Substitutions in an antibody Fv modelled against a Pallidibacillus glutaredoxin family protein

The target, a glutaredoxin family protein from Pallidibacillus or possibly one domain of it, had this sequence: MVELILYAREGCHLCEEAELQLKVLQTSFPFNVKQIDIETDDQLNLKYGLSIPVIEYKGQVIQEGKIDTGKLILILQKIMEDNGCTI

The starting antibody Fv had these VH and VL sequences: VH: EVQLVESGAEVKKPGSSVKVSCMASGGSFNRFGISWVRQAPGQGLEWMGGIIPRPGIANYAQKFQGRVTITADASTSTVYMELSSLRSEDTAVYYCARLGSDTDNPFNLFALDVWGQGTTVTVSS VL: QSALTQPASLSGSPGQSITISCSGSSSDVGDLDDVSWYQQHPGKAPKLIIYDVSNRPSGVSDRLSGSKSGTTASLTISGLQAEDEADYYCSSYLDGLYTVFGGGTKLTVL

The two are predicted to dock like this:
């Protein structure tokens, strides 16, 4: 099962938008989302604090900040194909 | 080696509608987006709109909002563009083109890498 | 008026290098991070020749190169040949599937 990581923090409006977009896309694509609060780790806060929300797959950032749904869908389609997932 | 094959030329009267088809072969239909781009005689390229067939998200240029509808049929691997309330200014070649992401770097390819042959639509009385 | 501005025409002699500019307005097109270029010969569909500013698809000559500086993208054709005579369009992906094209440049090889 494909897993995406969402780096976020409480009170971040763009993070709330990204969460909603990911939930909507989960109705069309089989993936899980692991949400990590960057405030729980000083190294994550240093790395991503100015970039959140950050969507990561297998260690690679695929989108950050204001999420473009069109790009995100196209990237997800590539990830699904690479994992042999048929929709 | 994806190929896009469009439906044949159309002659239409003002006020009518036209529906152009774009059939994909040689690849997964649910993997990429399709854009529609038109070119009036002697003019440049004009983006009309696009669709990602799964989950069926479409968007349109403001100029065409309300007159254009883009839909997809996965069972036939075909995308349709319907333009209503036709005027003589809509006389053009209508292309479908694939919008996708690069296999090696998913952030690289947001470009139209495969084009249909074009469908000539002539609007005259 | 196009959000991407290209010269309407350019000409060059065989063997020369030429550069076609594509300038974005700051109000509509942002930083030109997703620029592509298309070549169109008369009566034919456009062909993608450059994507992501500087990458060439398989089968595109290495005489064609792309670059960007600020809000201006450039397509350079070196070693100009008769077959390079065509219309050239820059394009930028914006967001939400929106794509914008420049007005096009007619390149003549003299």
């Amino acid at each position: 099962m494909v897993e995406l990581i969402l780096y976020a923090r409480e009170g971040c409006h763009l993070c709330e938008e990204a969460e909603l977009q990911l939930k909507v896309l989960q109705t069309s694509f089989p993936f899980n989302v692991k949400q990590i609060d960057i405030e729980t780790d000083d190294q994550l806060n240093l790395k991503y604090g100015l970039s959140i929300p950050v969507i990561e797959y297998k260690g690679q950032v695929i989108q950050e900040g204001k999420i473009d749904t069109g790009k995100l869908i196209l990237i997800l389609q590539k990830i699904m194909e690479d994992n042999g997932c048929t929709i | 080696e994806v190929q896009l094959v469009e439906s044949g030329a159309e002659v239409k009267k003002p006020g009518s509608s036209v529906k152009v088809s774009c059939m994909a072969s040689g690849g997964s239909f649910n993997r990429f987006g399709i854009s529609w781009v038109r070119q009036a005689p002697g003019q440049g390229l004009e983006w009309m709109g696009g669709i990602i067939p799964r989950p069926g998200i479409a968007n349109y240029a403001q100029k065409f909002q309300g007159r254009v509808t883009i839909t997809a049929d996965a069972s036939t691997s075909t995308v349709y563009m319907e333009l209503s309330s036709l005027r003589s200014e809509d006389t053009a070649v209508y292309y479908c083109a694939r919008l996708g992401s690069d296999t090696d770097n998913p952030f690289n390819l947001f470009a139209l890498d495969v084009w249909g042959q074009g469908t000539t639509v002539t609007v005259s009385s | 008026q196009s959000a991407l501005t290209q010269p309407a025409s350019l000409s060059g002699s065989p063997g020369q290098s030429i550069t076609i500019s594509c300038s974005g307005s700051s109000s509509d097109v942002g930083d030109l991070d997703d620029v592509s270029w298309y070549q169109q010969h008369p009566g034919k569909a456009p062909k993608l020749i450059i994507y992501d500013v500087s990458n060439r698809p398989s089968g595109v000559s290495d005489r064609l190169s792309g670059s960007k500086s600020g809000t201006t993208a450039s397509l350079t054709i070196s070693g100009l040949q008769a077959e390079d005579e065509a219309d050239y369009y820059c394009s930028s992906y914006l967001d939400g599937l929106y794509t914008v094209f420049g007005g096009g440049t007619k390149l003549t090889v003299l």

Residues are numbered sequentially along each chain. Binder residues are marked VH or VL, and unmarked residues belong to the target. All structures and changes in binding were computed, not measured.

The site centered on a helix running from Thr69 to Glu81, flanked by strand residues Gln60 and Ile62 and loop residues Asp68 and Ile87. VH covered the helix's hydrophobic residues Ile73, Leu74 and Ile75, while VL met Asp68 and Lys71. The starting design served as the initial running best.

The first candidate changed VH Phe32 to Ser and VL Leu97 to Arg. The phenylalanine's backbone had hydrogen-bonded to Gln77, and the leucine had grazed Gly70. The variant's predicted affinity decreased sharply. No reliable pose emerged, so the contacts could not say why.

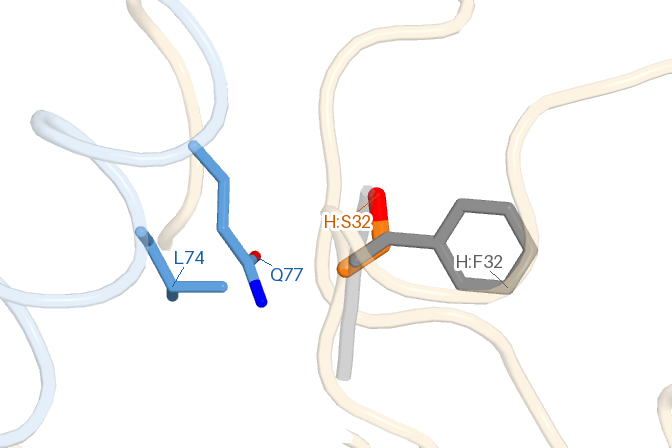
VH Phe32 to Ser is overlaid on the earlier pose near Leu74 and Gln77, with the old side chain gray, the new one orange and target residues blue. In every panel, a dashed line is a polar contact in that particular model; the text follows the consensus of the predictions, so the two can differ.

The next candidate combined VH Ser101 to Tyr with VL Tyr93 to Arg. The serine had made no steady contact, whereas the tyrosine had hydrogen-bonded to Asp68 and packed against it and Lys71. The pair was predicted to be affinity-lowering, and its pose was uncertain. Arginine might complement Asp68, but it would also bring positive charge near Lys71.

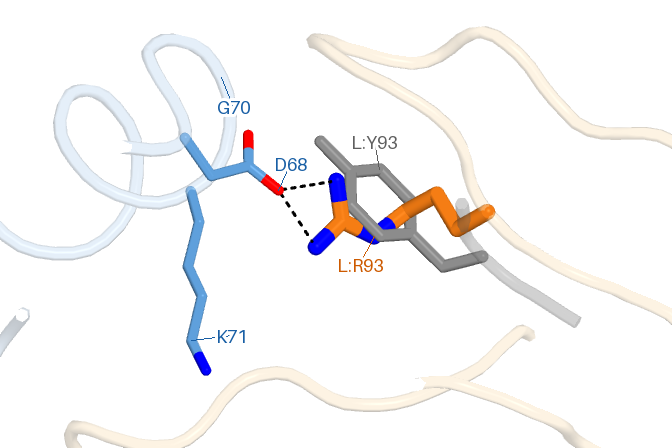
VL Tyr93 to Arg is shown with Asp68, Gly70 and Lys71.

Another candidate changed VH Leu99 to Phe, VH Phe107 to Trp and VL Leu97 to Val. The original residues had, respectively, packed on Leu74, rested against Gln60, Ile62 and Ile75, and brushed Gly70. Taken together, the substitutions appeared to disfavor modelled binding. Enlarging two packed side chains may have crowded the interface, but no dependable pose was available to check this.

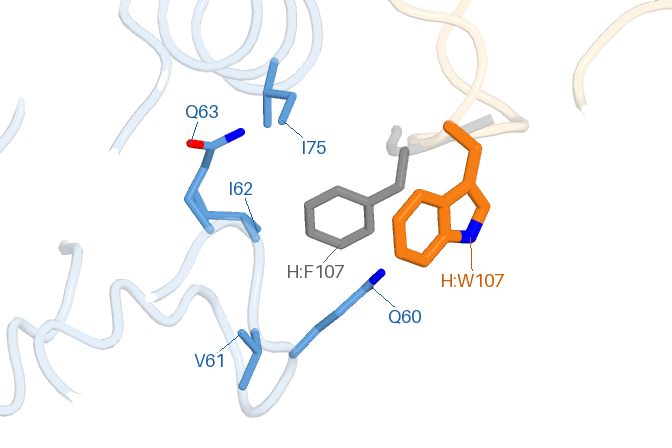
VH Phe107 to Trp is overlaid on the earlier pose near Gln60, Ile62 and Ile75.

VL Val35 to Ala was then paired with VL Gly96 to Asn. The valine had lacked steady contact, and the glycine's backbone had hydrogen-bonded to Asp68. With both substitutions, affinity was expected to rise, and this candidate became the running best. The alanine made no steady contact either, and the asparagine kept the backbone bond. The contacts therefore did not explain the gain, though asparagine may have steadied the loop, being less flexible than glycine.

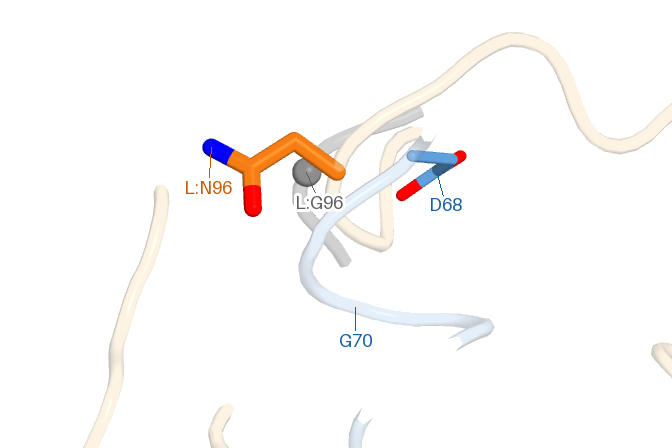
VL Gly96 to Asn is shown with Asp68 and Gly70.

The following candidate changed VH Arg31 to Gln, VH Phe110 to Asn and VL Asp95 to Asn. The arginine had formed a salt bridge with Glu81 while lying near the like-charged Lys78. The phenylalanine had packed on Lys71, Leu74 and Ile75, and the aspartate had grazed Asp68. Set against the running best, predicted affinity came out behind. VH Gln31 hydrogen-bonded to Glu81 and VH Asn110 to Lys71, while VH Leu99 lost its packing on Leu74. New contacts elsewhere apparently did not repay the lost salt bridge and aromatic cover.

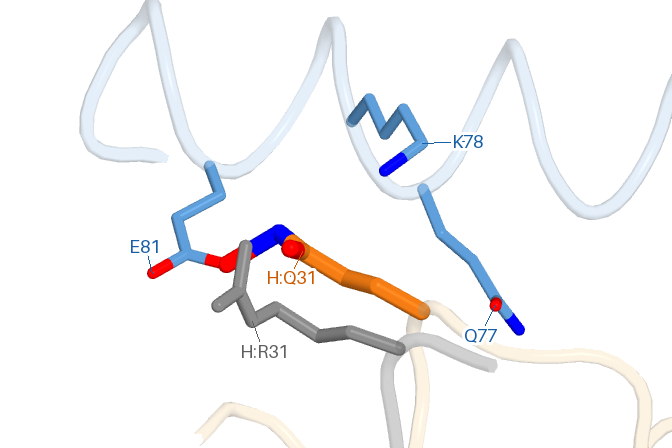
VH Arg31 to Gln is shown with Gln77, Lys78 and Glu81.

VH Phe32 to Tyr came next, with the reversion of VL Asn96 to Gly. The phenylalanine by then only skimmed Leu74 and Gln77, and the asparagine's backbone bonded to Asp68. The variant's computed affinity decreased. Both replacements kept those contacts, but VL Asp95 now pressed against Asp68. This meeting of negative charges may have been costly, though the tyrosine could also have contributed.

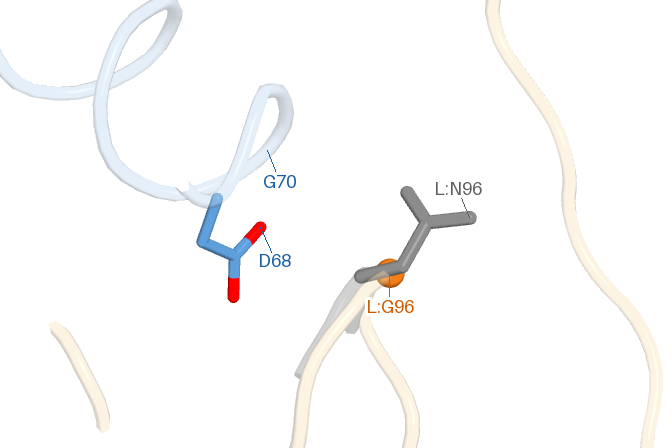
VL Asn96 to Gly is shown with Asp68 and Gly70.

A further candidate joined VH Gly33 to Val with VH Leu99 to Met. The glycine had just reached Leu74, and the leucine had packed on it. This variant was classed as affinity-lowering in the predictions. Both new side chains packed on Leu74, but VH Ile52, VH Pro55 and VH Phe107 lost packing on Leu74, Ile73 and Ile79, respectively. Added bulk may have pushed neighboring loops off the helix.

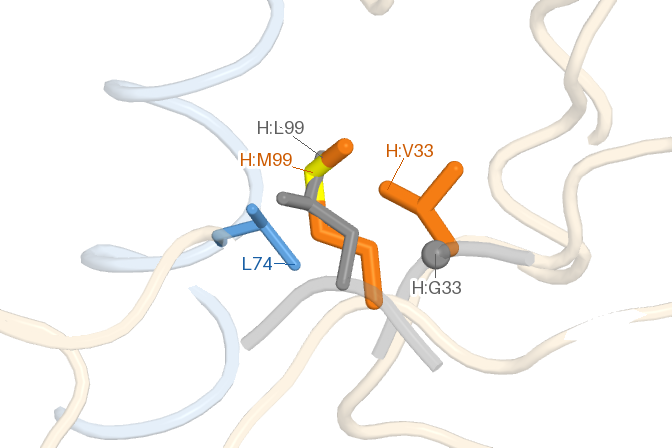
VH Leu99 to Met and VH Gly33 to Val are shown with Leu74.

VH Gly33 to Ser was tried with VL Tyr93 to Met, replacing a light touch on Leu74 and the ring that met Asp68 and Lys71. Together they appeared to disfavor predicted binding. The methionine retained only the Lys71 packing, so losing the hydrogen bond was one plausible cost. The serine packed on Leu74, and VH Pro55 again lost Ile73, suggesting little room for a side chain at VH position 33.

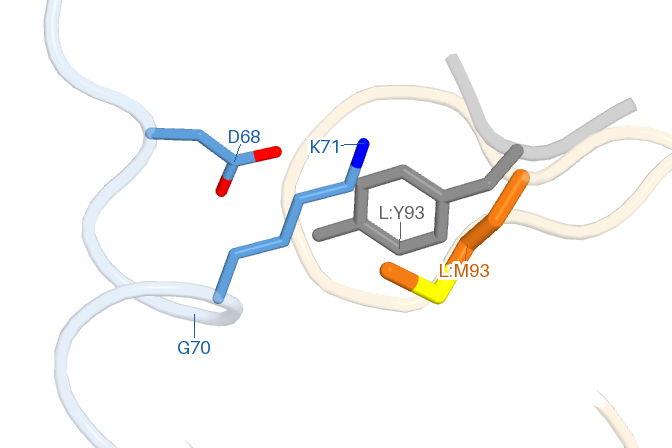
VL Tyr93 to Met is shown with Asp68, Gly70 and Lys71.

The next candidate changed VH Pro55 to Glu, VL Tyr93 to Phe and VL Leu94 to Phe. The proline had packed on Ile73, the tyrosine had bonded to Asp68, and the leucine had grazed that aspartate. Affinity was expected to fall in a binder carrying all three. The glutamate made only glancing contacts, and VL Phe93, lacking a hydroxyl, held Lys71 alone. VH Arg54 also lost its backbone bond to Gln77, and VL Asp95 neared Asp68. Any of these changes could have contributed.

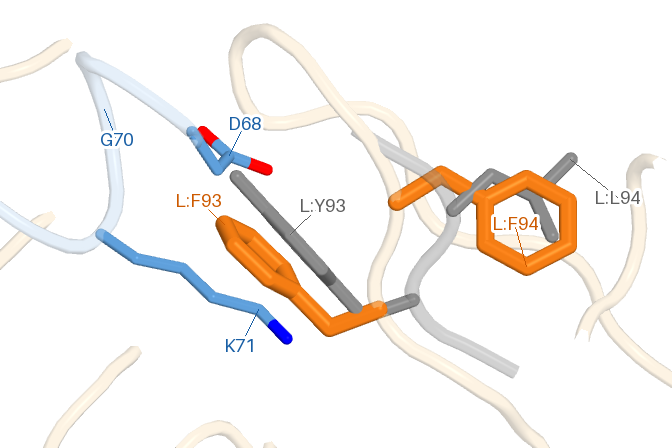
VL Tyr93 to Phe and VL Leu94 to Phe are shown with Asp68, Gly70 and Lys71.

VH Gly100 to Thr, VH Thr103 to Asp and VH Asn108 to Ser then altered CDR-H3 positions with no steady target contact. Predicted affinity came out ahead of the running best, and all three were carried forward. VH Thr100 brushed Leu74, VH Asp103 formed a backbone hydrogen bond to Lys78, and VH Ser108 remained out of steady contact. VH Phe107 lost its packing on Ile79. The new bond and an acidic group near the lysine plausibly helped, although no substitution was tested alone.

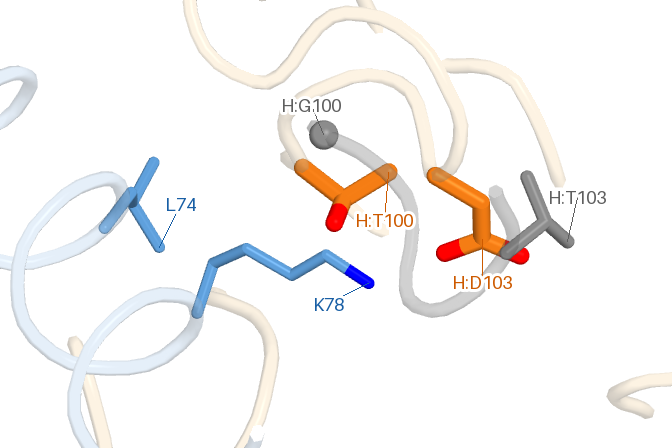
VH Thr103 to Asp and VH Gly100 to Thr are shown with Leu74 and Lys78.

Another candidate combined VH Phe107 to Tyr, VL Tyr93 to Phe and VL Asn96 to Phe. The VH ring had packed on Gln60, Ile62 and Ile75, and both VL residues had bonded to Asp68. The variant's modelled affinity decreased. VH Tyr107 added packing on Tyr57 and Ile79, while VL Phe96 kept the backbone bond and reached Thr69. VL Phe93 again lost Asp68, which may have outweighed the wider packing.

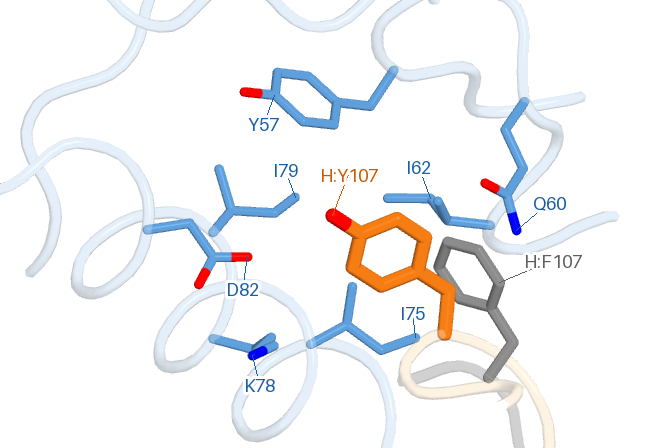
VH Phe107 to Tyr is shown with Tyr57, Gln60, Ile62, Ile75 and Ile79.

VH Phe107 to Tyr was also paired with VL Leu97 to Phe. The old residues had, respectively, packed on Gln60, Ile62 and Ile75 and grazed Gly70. The pair was predicted to be affinity-lowering. The tyrosine kept the same partners and VL Phe97 packed on Gly70, so the contacts offered no clear explanation. A hydroxyl near hydrophobic residues may have been unfavorable.

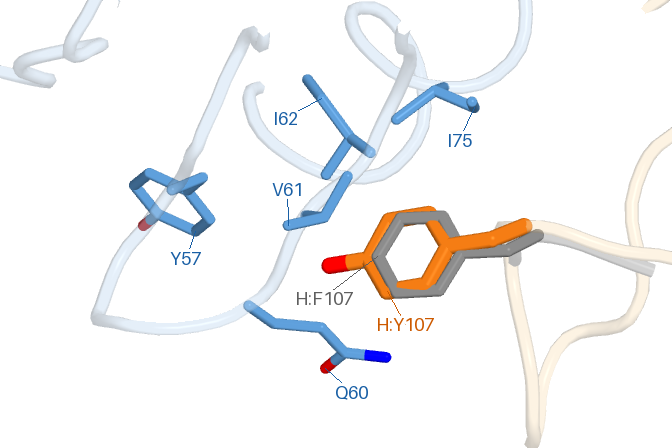
VH Phe107 to Tyr is shown with Gln60, Ile62 and Ile75.

VH Pro55 to Trp followed, together with VL Tyr93 to Thr. The proline now packed on Phe29 and Ile73, and the tyrosine still met Asp68 and Lys71. Jointly, the substitutions appeared to disfavor predicted binding strongly, and no trustworthy pose resulted. Tryptophan may have been too large for the proline's niche, and threonine too short to reach Asp68.

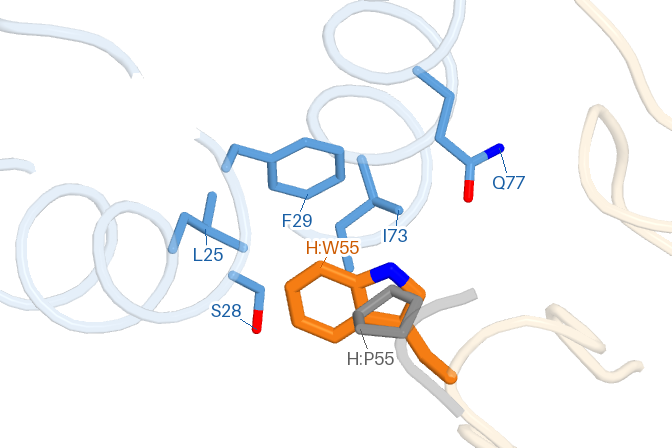
VH Pro55 to Trp is shown with Ser28, Phe29, Ile73 and Gln77.

The following candidate changed VH Asn30 to Ser, VH Leu99 to Arg and VH Phe107 to Met. The asparagine's backbone had bonded to Gln77, and the other two had covered Leu74 and the patch around Ile62 and Ile75. With these substitutions, affinity was expected to fall. The serine lost the bond, the arginine still packed on Leu74, and the methionine shifted to Val61, Ile62 and Lys71. VH Phe110 lost all its packing, probably a greater cost than a new salt bridge between VH Asp103 and Lys78 could offset.

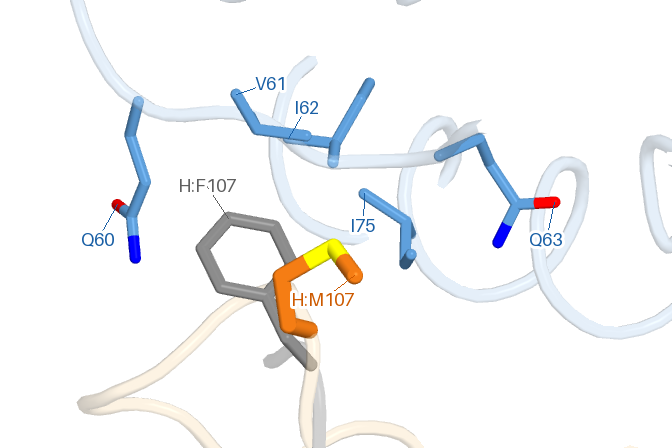
VH Phe107 to Met is shown with Gln60, Val61, Ile62 and Ile75.

VH Arg54 to Leu was then combined with VH Leu109 to Gly. The arginine had packed on Ile87 and bonded to Gln77 through its backbone, while the leucine had made no steady contact. Predicted affinity came out ahead of the running best, and both were kept. VH Leu54 preserved both contacts, offering Ile87 a nonpolar partner. VH Gly109 stayed out of steady contact but may have let CDR-H3 settle: VH Ser101 gained a backbone bond to Lys78, VH Asp103 formed a salt bridge with it, and VH Phe107 regained Ile79. VH Arg31 also no longer lay close to Lys78.

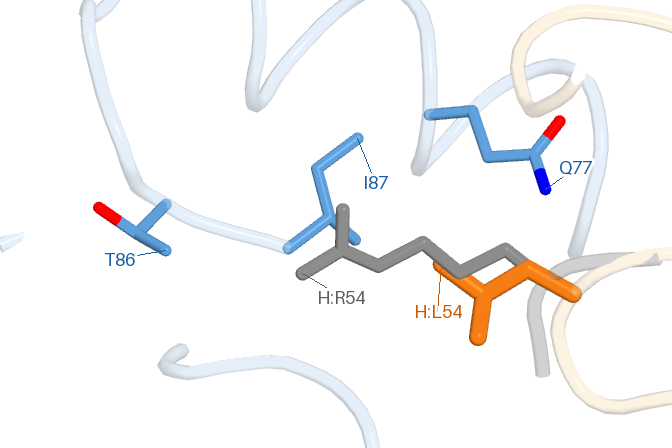
VH Arg54 to Leu is shown with Gln77, Thr86 and Ile87.

That candidate was the best overall, with a confidently modelled interface and a large predicted gain over the start. It carried VL Ala35 and Asn96, together with VH Leu54, Thr100, Asp103, Ser108 and Gly109.

Its sequences were: VH: EVQLVESGAEVKKPGSSVKVSCMASGGSFNRFGISWVRQAPGQGLEWMGGIIPLPGIANYAQKFQGRVTITADASTSTVYMELSSLRSEDTAVYYCARLTSDDDNPFSGFALDVWGQGTTVTVSS VL: QSALTQPASLSGSPGQSITISCSGSSSDVGDLDDASWYQQHPGKAPKLIIYDVSNRPSGVSDRLSGSKSGTTASLTISGLQAEDEADYYCSSYLDNLYTVFGGGTKLTVL

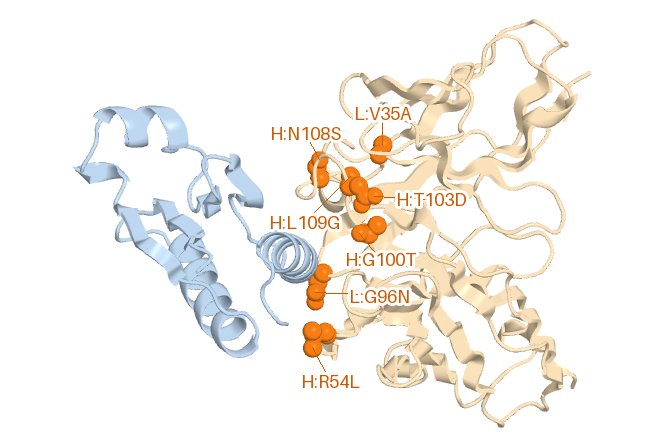
The final complex is shown with the target pale blue, the binder pale orange and side chains differing from the start as orange spheres.

Because substitutions came in groups, the lessons for single positions remained inferences. The predictions favored hydrophobic cover of the helix and adjoining strand: VH Ile52, Pro55 and Ile57 on Ile73, VH Leu99 on Leu74, and phenylalanines at VH 107 and 110 around Ile62, Leu74 and Ile75. Around that core they favored a nonpolar VH 54 beside Ile87, backbone bonds to Gln77, and VH Arg31 opposite Glu81. Lys78 was best met by the hydroxyls of VH Thr100 and Ser101 and the acid of VH Asp103, and Asp68 by VL Tyr93 and the backbone of VL Asn96. The predictions argued against replacing that tyrosine or the core phenylalanines, adding bulk at VH 33, 55 or 99, and bringing like charges together at Asp68 or Lys78.